# Reading the interface between a nanobody and an antitoxin

The starting design is a 121-residue nanobody (VHH) modeled against an antitoxin, whose sequence here may cover only one domain. All structures and binding effects are computed, and none has been tested by experiment.

Target: MTVVYTRTGTPMGGKQSEALAYFRARAAAIKKNYGVEPEVKVRAGGPVGQVIMISRMKDLAEFEATKRRVIADTAEGKIPTAPDGVFASGEDALWLEL

Starting nanobody: QVQLQESGGGLVQPGGSLRLSCAASGRTSNVEAISWFRQAPGKEREFVAVAIIASGKTFYADSVQGRFTVSRDDAKNTVYLQMNSLKPEDTAVYYCAILARRSPSGFEYYWGQGTQVTVSA

Backbone model:
């Protein structure tokens, strides 16, 4: 059962290009280190130009294992963190593909 | 903040049945899902089943679909794994795991101690 993990960022005013660059850099680091290939998208409609990173994994065990590695590797500086002043907010969600 | 207590593991013959229990205590308002994982010696931990709190829906690994059933007793904060038609390849330590929302964002797993299930002739 495929698992979809999303991270959505709401950029500060005038910071959408920087927000997108960060999400692309983070997605590239995740692909390089774990073989998971996140997609990065921008919100085309709505009141705020949000950016989203979408990761697909084969099941919840892969999600748990990847999350554990990303946490450790981020603490070691191997995975980029959000730049100061670029995002007003962020949220994440976990979806099960039916 | 959440504590998990598993029970019901043991030795059973092939074709037999067991029911595992996972009792949750402490803060449960941020719990999104309760899952069963298992780990056999020398293997990576694998997904078995999940119960989604908000929807009540359950999902299973292909290897256990039709043999294992998750149920909930919300009054007792307990999730059950009914394991039928057990096979030697089901032998593993079974873990209950809680997926909880972490403030202000993110998810965290909380784990029980595990319970041994052994299926042998």
């Amino acid at each position: 059962m495929t698992v979809v993990y999303t991270r959505t960022g709401t950029p500060m005013g005038g910071k959408q290009s920087e927000a997108l660059a960060y999400f692309r850099a983070r997605a590239a680091a995740i692909k390089k280190n774990y073989g998971v290939e996140p997609e990065v998208k921008v919100r085309a409609g709505g009141p705020v130009g949000q950016v989203i990173m979408i990761s697909r994994m084969k099941d919840l065990a892969e999600f748990e294992a990847t999350k554990r590695r990303v946490i450790a590797d981020t603490a070691e500086g191997k995975i980029p963190t959000a730049p100061d002043g670029v995002f007003a907010s962020g949220e994440d969600a976990l979806w099960l593909e039916l | 903040q959440v504590q998990l207590q598993e029970s019901g593991g043991g030795l059973v013959q092939p074709g037999g049945s067991l029911r595992l229990s996972c009792a949750a205590s402490g803060r449960t308002s941020n719990v999104e899902a309760i899952s069963w994982f298992r780990q056999a010696p020398g293997k990576e931990r694998e997904f078995v089943a999940v119960a989604i709190i908000a929807s009540g829906k359950t999902f299973y690994a292909d290897s256990v679909q039709g043999r294992f059933t998750v149920s909930r007793d919300d009054a007792k904060n307990t999730v059950y794994l009914q394991m039928n038609s057990l096979k030697p390849e089901d032998t593993a330590v079974y873990y209950c795991a809680i997926l909880a929302r972490r403030s202000p964002s993110g998810f965290e797993y909380y784990w029980g101690q595990g319970t041994q299930v052994t299926v042998s002739a």

Residues are numbered sequentially along each chain, not by an antibody numbering scheme.

The nanobody sits across helix and strand surfaces of the target. Its framework residues Phe37 and Phe47, with Val50 of CDR2, gather around the target's helical Leu60, while Arg45 and Trp111 meet target Glu64. From CDR2, Ile52 and Phe59 reach target Leu96. CDR3 bridges the two surfaces, with Tyr109 on the helix and Arg101, Gly106 and Phe107 around the target's strand residue Asp92.

Each step mutates the template, meaning the best design so far, and is compared with it.

## 1. F107W

F107W, in CDR3, is expected to hurt binding severely. The binder's Phe107 lies against target Tyr5, Asp92, Ala93 and Leu94 and forms a backbone hydrogen bond with Lys67. With tryptophan, the model finds no reliable placement for the nanobody. The fused rings may be too broad for this site, and the template keeps phenylalanine.

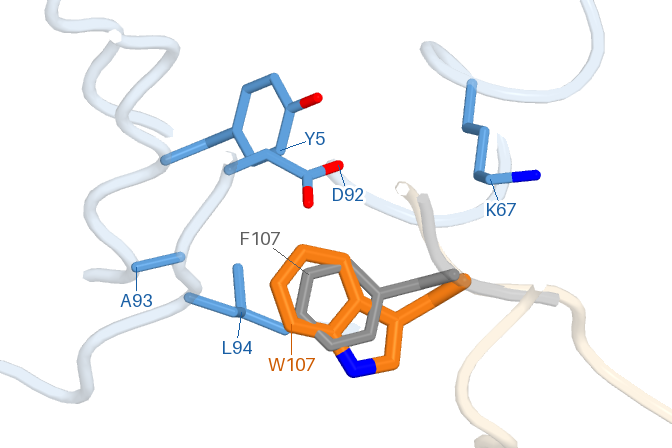
F107W near target Tyr5, Lys67 and Asp92 to Leu94, with the old side chain gray, the new one orange and target residues blue. Throughout, dashed lines are the polar contacts of just the one model drawn; the discussion ignores those that don't recur across predictions.

## 2. G106N/Y109T

The CDR3 pair G106N/Y109T ranks far lower and is dropped. In the template, Gly106 makes a backbone hydrogen bond with target Asp92, and Tyr109 covers target Phe63 and Glu64. The variant's binding mode is uncertain. Asparagine could crowd the loop and threonine could leave the helix uncovered, but the two effects cannot be separated.

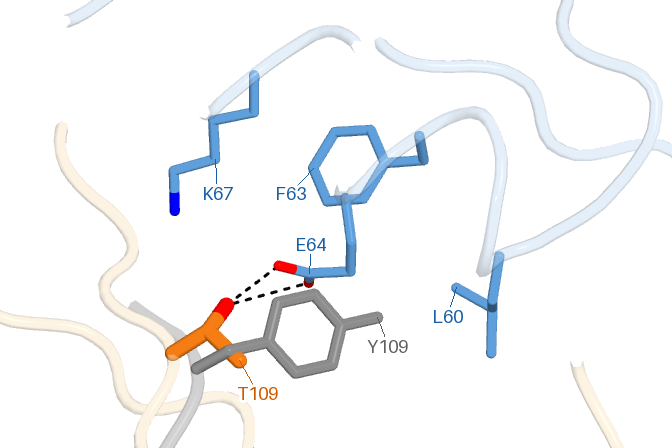
Y109T beside target Leu60, Phe63, Glu64 and Lys67.

## 3. G106Y

With G106Y alone, the design ranks lower, so glycine stays. No dependable pose emerges to show what becomes of the hydrogen bond to target Asp92. Glycine has no side chain, and a plausible reading is that this part of CDR3 lacks room for a projecting ring.

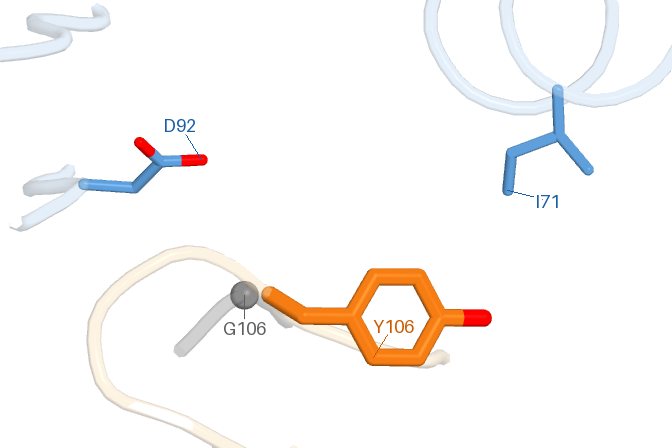
G106Y near target Ile71 and Asp92.

## 4. V50F/G106N

V50F/G106N is also expected to hurt, and neither mutation is kept. Val50 in CDR2 normally rests on target Leu60, with Gly106 bonded to target Asp92. Both replacements add bulk where the chains already meet. Crowding is therefore possible at either site, although the complex is too uncertain to show it.

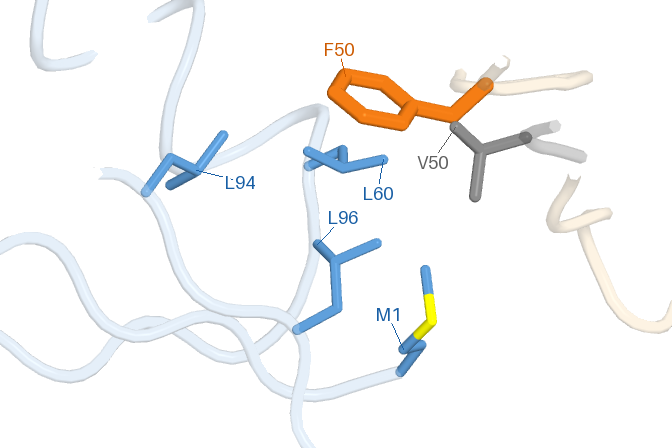
V50F among target Met1, Leu60, Leu94 and Leu96.

## 5. G106P

G106P leaves the ranking about where it was. Proline has no backbone NH to donate, and the hydrogen bond to target Asp92 gives way to side-chain contact, with a new backbone bond to target Lys67. The binder's Phe107 loses its own bond to Lys67 but gains target Phe63, while binder Arg45 loses its salt bridge to target Glu64. These exchanges seem to cancel, suggesting that a compact residue can fit here. The template is unchanged.

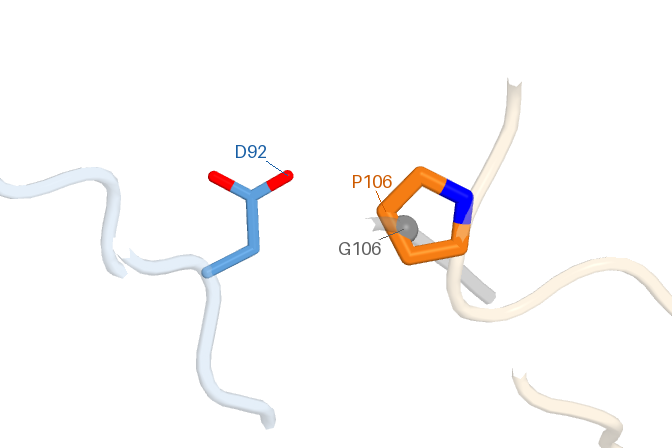
G106P next to target Asp92.

## 6. F59Y/F107Y

Combining F59Y and F107Y sends the design far down the ranking. Phe59 in CDR2 ordinarily nestles among target Met1, Leu96 and Leu98, and Phe107 lies by target Tyr5 and the Asp92 strand. Each ring gains a hydroxyl, which is costly to bury without a partner. The model cannot settle on a pose or show which is responsible, and both are discarded.

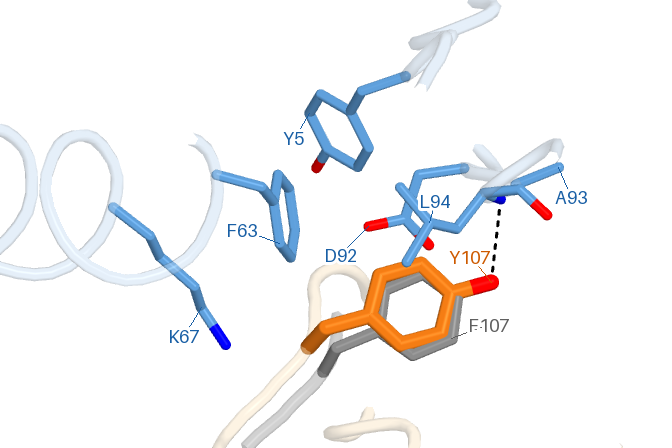
F107Y with target Tyr5, Phe63, Lys67 and Asp92 to Leu94.

## 7. I52V

I52V, in CDR2, is expected to help and enters the template. Isoleucine presses against target Leu96, whereas valine, one carbon shorter, only grazes it. Less contact thus accompanies a better prediction. Valine may ease a tight fit while keeping the branched, nonpolar character, though the contacts do not establish that.

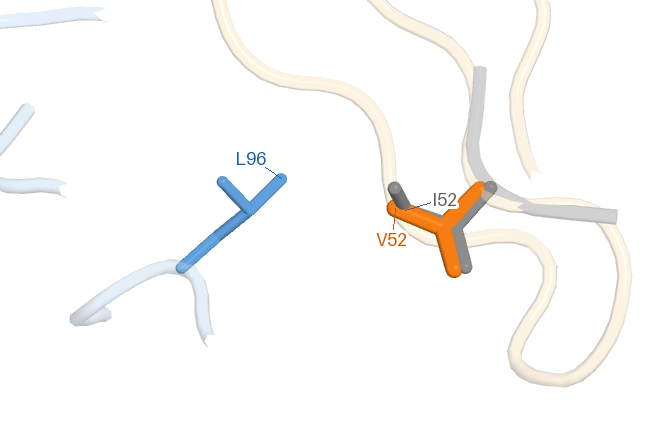
I52V beside target Leu96.

## 8. Y109F

The CDR3 mutation Y109F ranks higher and is carried forward. Phenylalanine covers target Phe63 and Glu64 just as tyrosine does. Since only the hydroxyl is removed, the ring appears to be the useful part, suited to another aromatic ring and to the carbon stretch of a glutamate. Shedding a polar group may make it easier to bury.

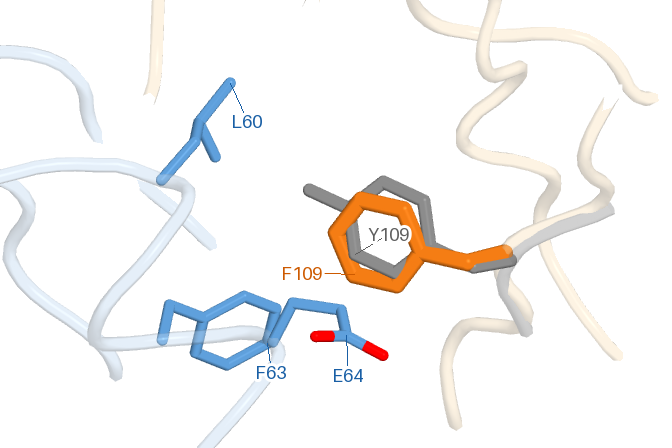
Y109F against target Leu60, Phe63 and Glu64.

## 9. F59M/F107K

A large loss in binding is predicted for F59M/F107K, which is set aside. Flexible methionine replaces the ring at target Met1, Leu96 and Leu98, and charged lysine replaces the ring at target Tyr5 and Ala93. Although target Asp92 is close enough to suggest a salt bridge, no trustworthy pose results. Losing either flat, nonpolar surface could account for this.

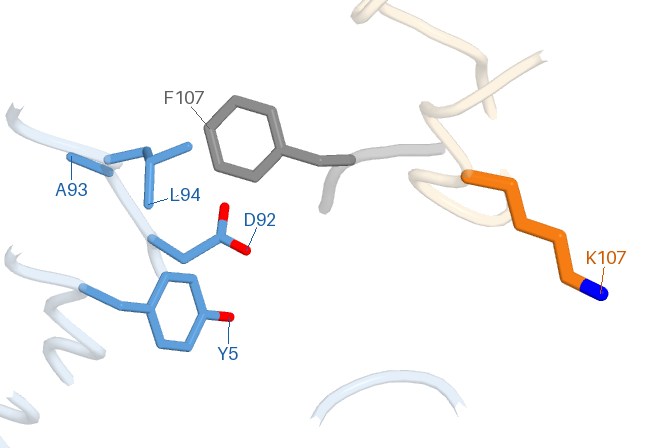
F107K laid onto the earlier design's pose, near target Tyr5 and Asp92 to Leu94.

## 10. F59V/R101D

F59V/R101D ranks far below the template and goes no further. In the template's CDR3, Arg101 forms a salt bridge with target Asp92 and hydrogen-bonds to its backbone. Aspartate would put like charges together, while valine at 59 would offer less surface to the target's methionine and leucines. Both explanations are inferences, since the variant cannot be placed reliably.

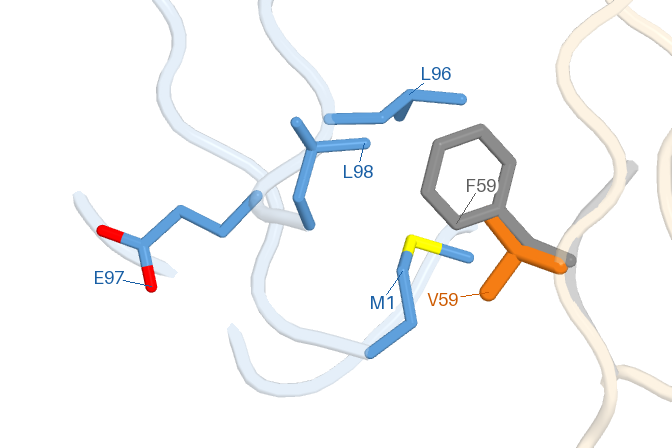
F59V laid onto the earlier design's pose, near target Met1 and Leu96 to Leu98.

## 11. V52I/P104R

V52I/P104R is expected to hurt, so the template stands. Ile52 regains fuller contact with target Leu96. In CDR3, Pro104 has no steady partner, whereas Arg104 forms a salt bridge with target Glu91 and a backbone-to-backbone hydrogen bond with Asp92. These additions look attractive, but V52I reverses the gain of step 7, which may explain the drop.

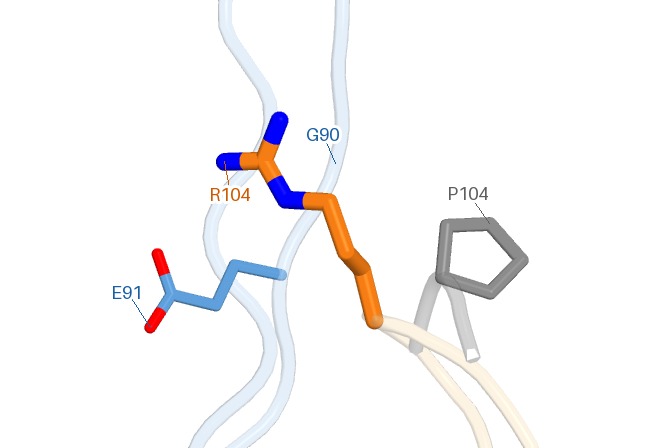
P104R near target Gly90 and Glu91.

## 12. V52N/F59W

The CDR2 pair V52N/F59W ranks much lower and is not adopted. Polar Asn52 loses valine's light touch on target Leu96, and Trp59 keeps target Met1 and Leu96 but misses Leu98. The binder's Phe47 also leaves target Met1, while its Trp111 gains a hydrogen bond to target Glu64. That bond apparently cannot make up for the disturbed hydrophobic patch, whichever mutation causes the disturbance.

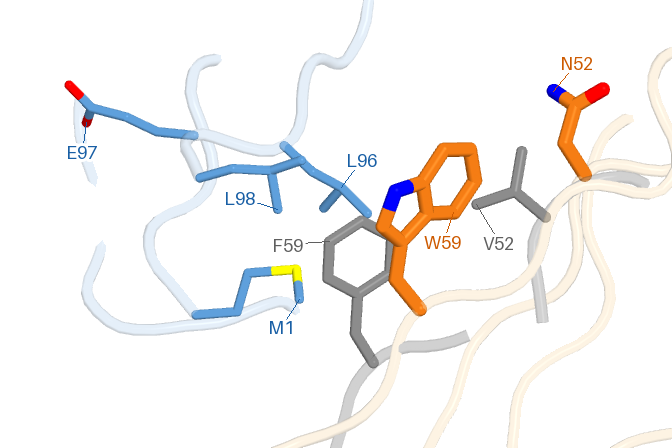
F59W and V52N with target Met1 and Leu96 to Leu98.

## 13. L99V/G106F

L99V/G106F, both in CDR3, is expected to hurt greatly and is discarded. Position 99 trades a faint contact with target Leu94 for a firmer one with Leu60. Phe106 merely brushes target Ile71 and Asp92, without glycine's hydrogen bond.

The binder's Phe47 and Val50 come off target Leu60, and its Arg101 loses the salt bridge to target Asp92. Meanwhile binder Phe37, Glu44 and Trp111 pick up target Asp59, Lys58 and Ala61, respectively. Such widespread change suggests that the nanobody has shifted, perhaps pushed by the bulk at 106.

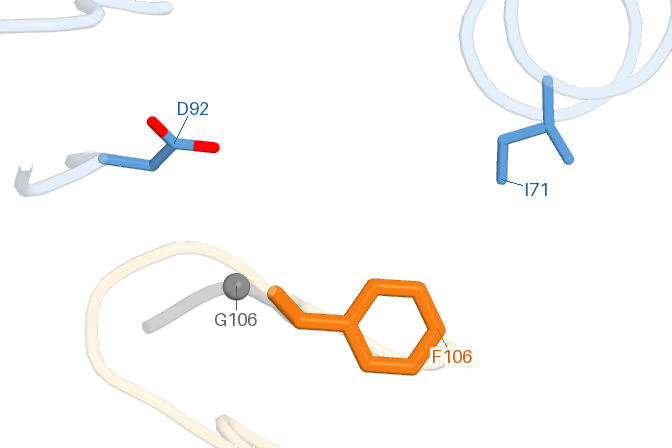
G106F near target Ile71 and Asp92.

## 14. A33L/S105T

A33L/S105T ranks higher and becomes the template. In CDR1, Ala33 has no lasting contact, but the longer leucine reaches target Leu60. In CDR3, serine only skims target Gly90 and Asp92, whereas threonine, with its extra methyl, settles against Gly90, Glu91 and Asp92. The binder's Leu99 also gains target Phe63.

In exchange, target Asp92 loses its salt bridge with binder Arg101 and its hydrogen bond with binder Gly106, and binder Phe107 leaves target Leu94. Closer packing seems to outweigh these losses, though neither mutation can be credited alone.

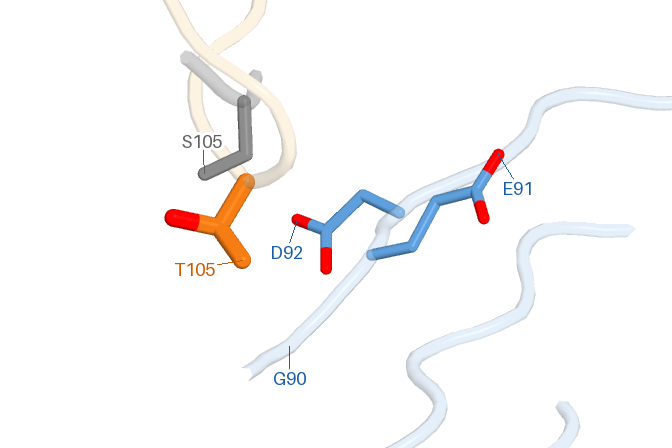
S105T along target Gly90, Glu91 and Asp92.

## 15. F107Y/F109M

With F107Y/F109M the ranking falls, and the template keeps both phenylalanines. Tyr107 still meets target Tyr5, Asp92 and Ala93 but lacks the backbone bond to Lys67. Phe109 by now spans target Leu60, Phe63 and Glu64, of which methionine retains only Glu64. The thinner coverage of the hydrophobic helix face is a likely cost.

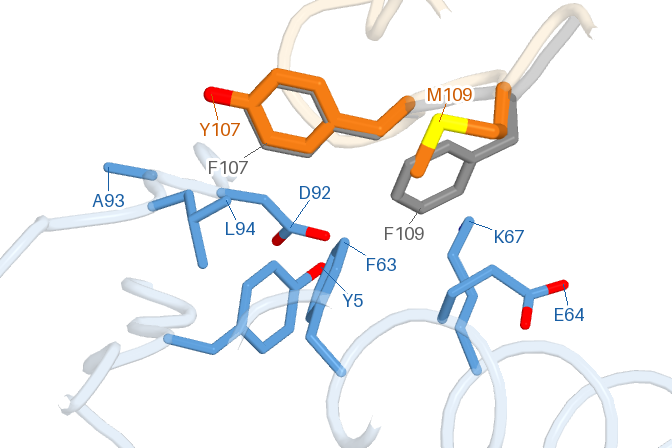
F107Y and F109M with target Tyr5, Phe63, Glu64, Lys67 and Asp92 to Leu94.

## 16. P104R

On its own, P104R is expected to make little difference and is not kept. In this template, Pro104 already has a backbone-to-backbone hydrogen bond with target Asp92. Arginine preserves it, adding a salt bridge to target Glu91 and a hydrogen bond to the backbone of Gly90. Competition from water and the loss of proline's rigidity may offset these gains. The result also points toward V52I as the liability in step 11, although the template differs.

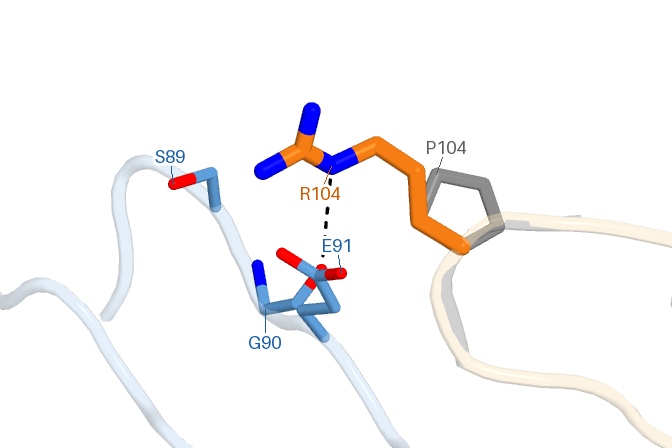
P104R beside target Ser89, Gly90 and Glu91.

## 17. F107Y

F107Y alone ranks about level with the template, which retains phenylalanine. Tyrosine keeps target Tyr5, Asp92, Ala93 and the backbone bond to Lys67, and also reaches Leu94. The site appears to accept a single six-membered ring with or without a hydroxyl. That shifts suspicion to F109M in step 15 and, more tentatively given the older template, to F59Y in step 6.

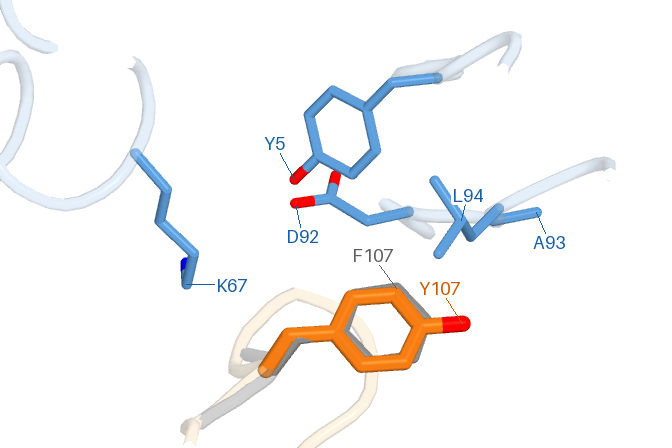
F107Y among target Tyr5, Lys67 and Asp92 to Leu94.

## 18. K57V

No appreciable change is predicted for K57V, and lysine stays. This CDR2 residue makes only glancing contact with target Leu98, which the shorter valine loses. The position probably lies too far out on the rim for its charge or length to matter much.

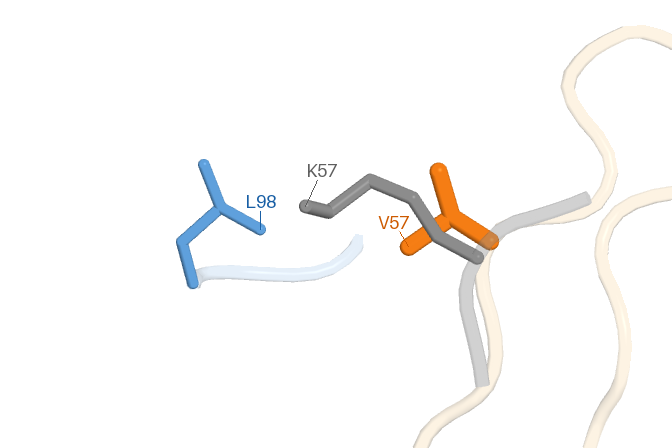
K57V near target Leu98.

## 19. I53V/R102I

I53V/R102I is expected to help, and both mutations are retained. Neither position 53 in CDR2 nor position 102 in CDR3 touches the target consistently, before or after, so the contacts do not explain the gain. An indirect effect on loop shape is possible.

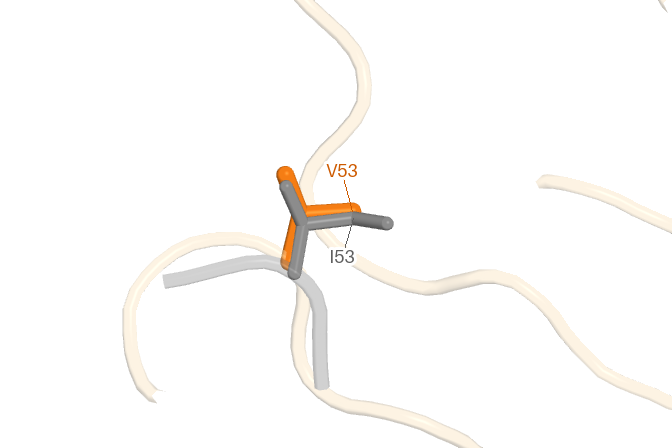
I53V, with no target residue close enough to be drawn.

## The resulting design

The best design overall comes from step 19 and carries A33L/I52V/I53V/R102I/S105T/Y109F. It ranks far higher than the start, and its interface is predicted with confidence.

Final nanobody: QVQLQESGGGLVQPGGSLRLSCAASGRTSNVELISWFRQAPGKEREFVAVAVVASGKTFYADSVQGRFTVSRDDAKNTVYLQMNSLKPEDTAVYYCAILARISPTGFEFYWGQGTQVTVSA

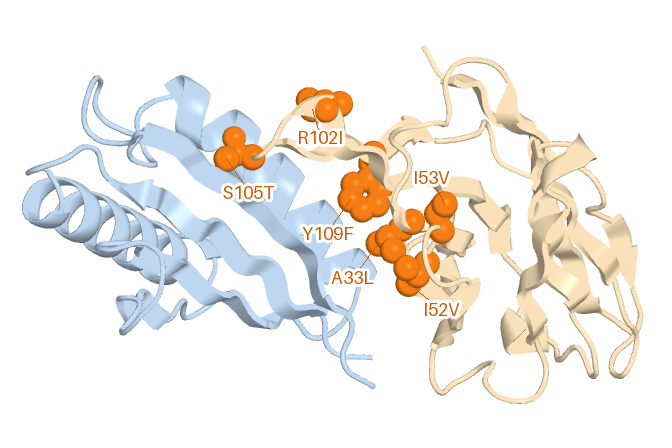
The whole final complex, with the target pale blue, the binder pale orange and side chains that differ from the start as orange spheres.

## What this target wants from a binder

The predictions favor nonpolar coverage of the target's helix. The binder's Leu33, Phe37, Phe47, Val50 and Phe109 surround target Leu60, its Leu99 and Phe109 cover target Phe63, and its Phe109 and Trp111 lie against target Glu64. At position 109, phenylalanine is preferred to tyrosine.

At the patch formed by target Met1, Leu96 and Leu98, the models favor phenylalanine at binder position 59, with the smaller valine preferred to isoleucine at 52. Every replacement of Phe59 ranks far lower, though always alongside a second mutation.

Along the target's Gly90 to Ala93 strand, the favored arrangement is a close fit with backbone hydrogen bonds. Binder Arg101 and Pro104 bond to the backbone of target Asp92, with Thr105 lying alongside. Position 106 suits glycine or proline, and 107 suits phenylalanine or, in the later template, tyrosine.

The predictions argue against tryptophan at 107 and projecting side chains at 106. On evidence from paired mutations only, they also discourage bulk at 50, asparagine at 52, aspartate at 101, lysine at 107 and loss of the ring at 109. An added salt bridge to target Glu91 brings no expected benefit, so fit appears to be a better guide here than charge pairing.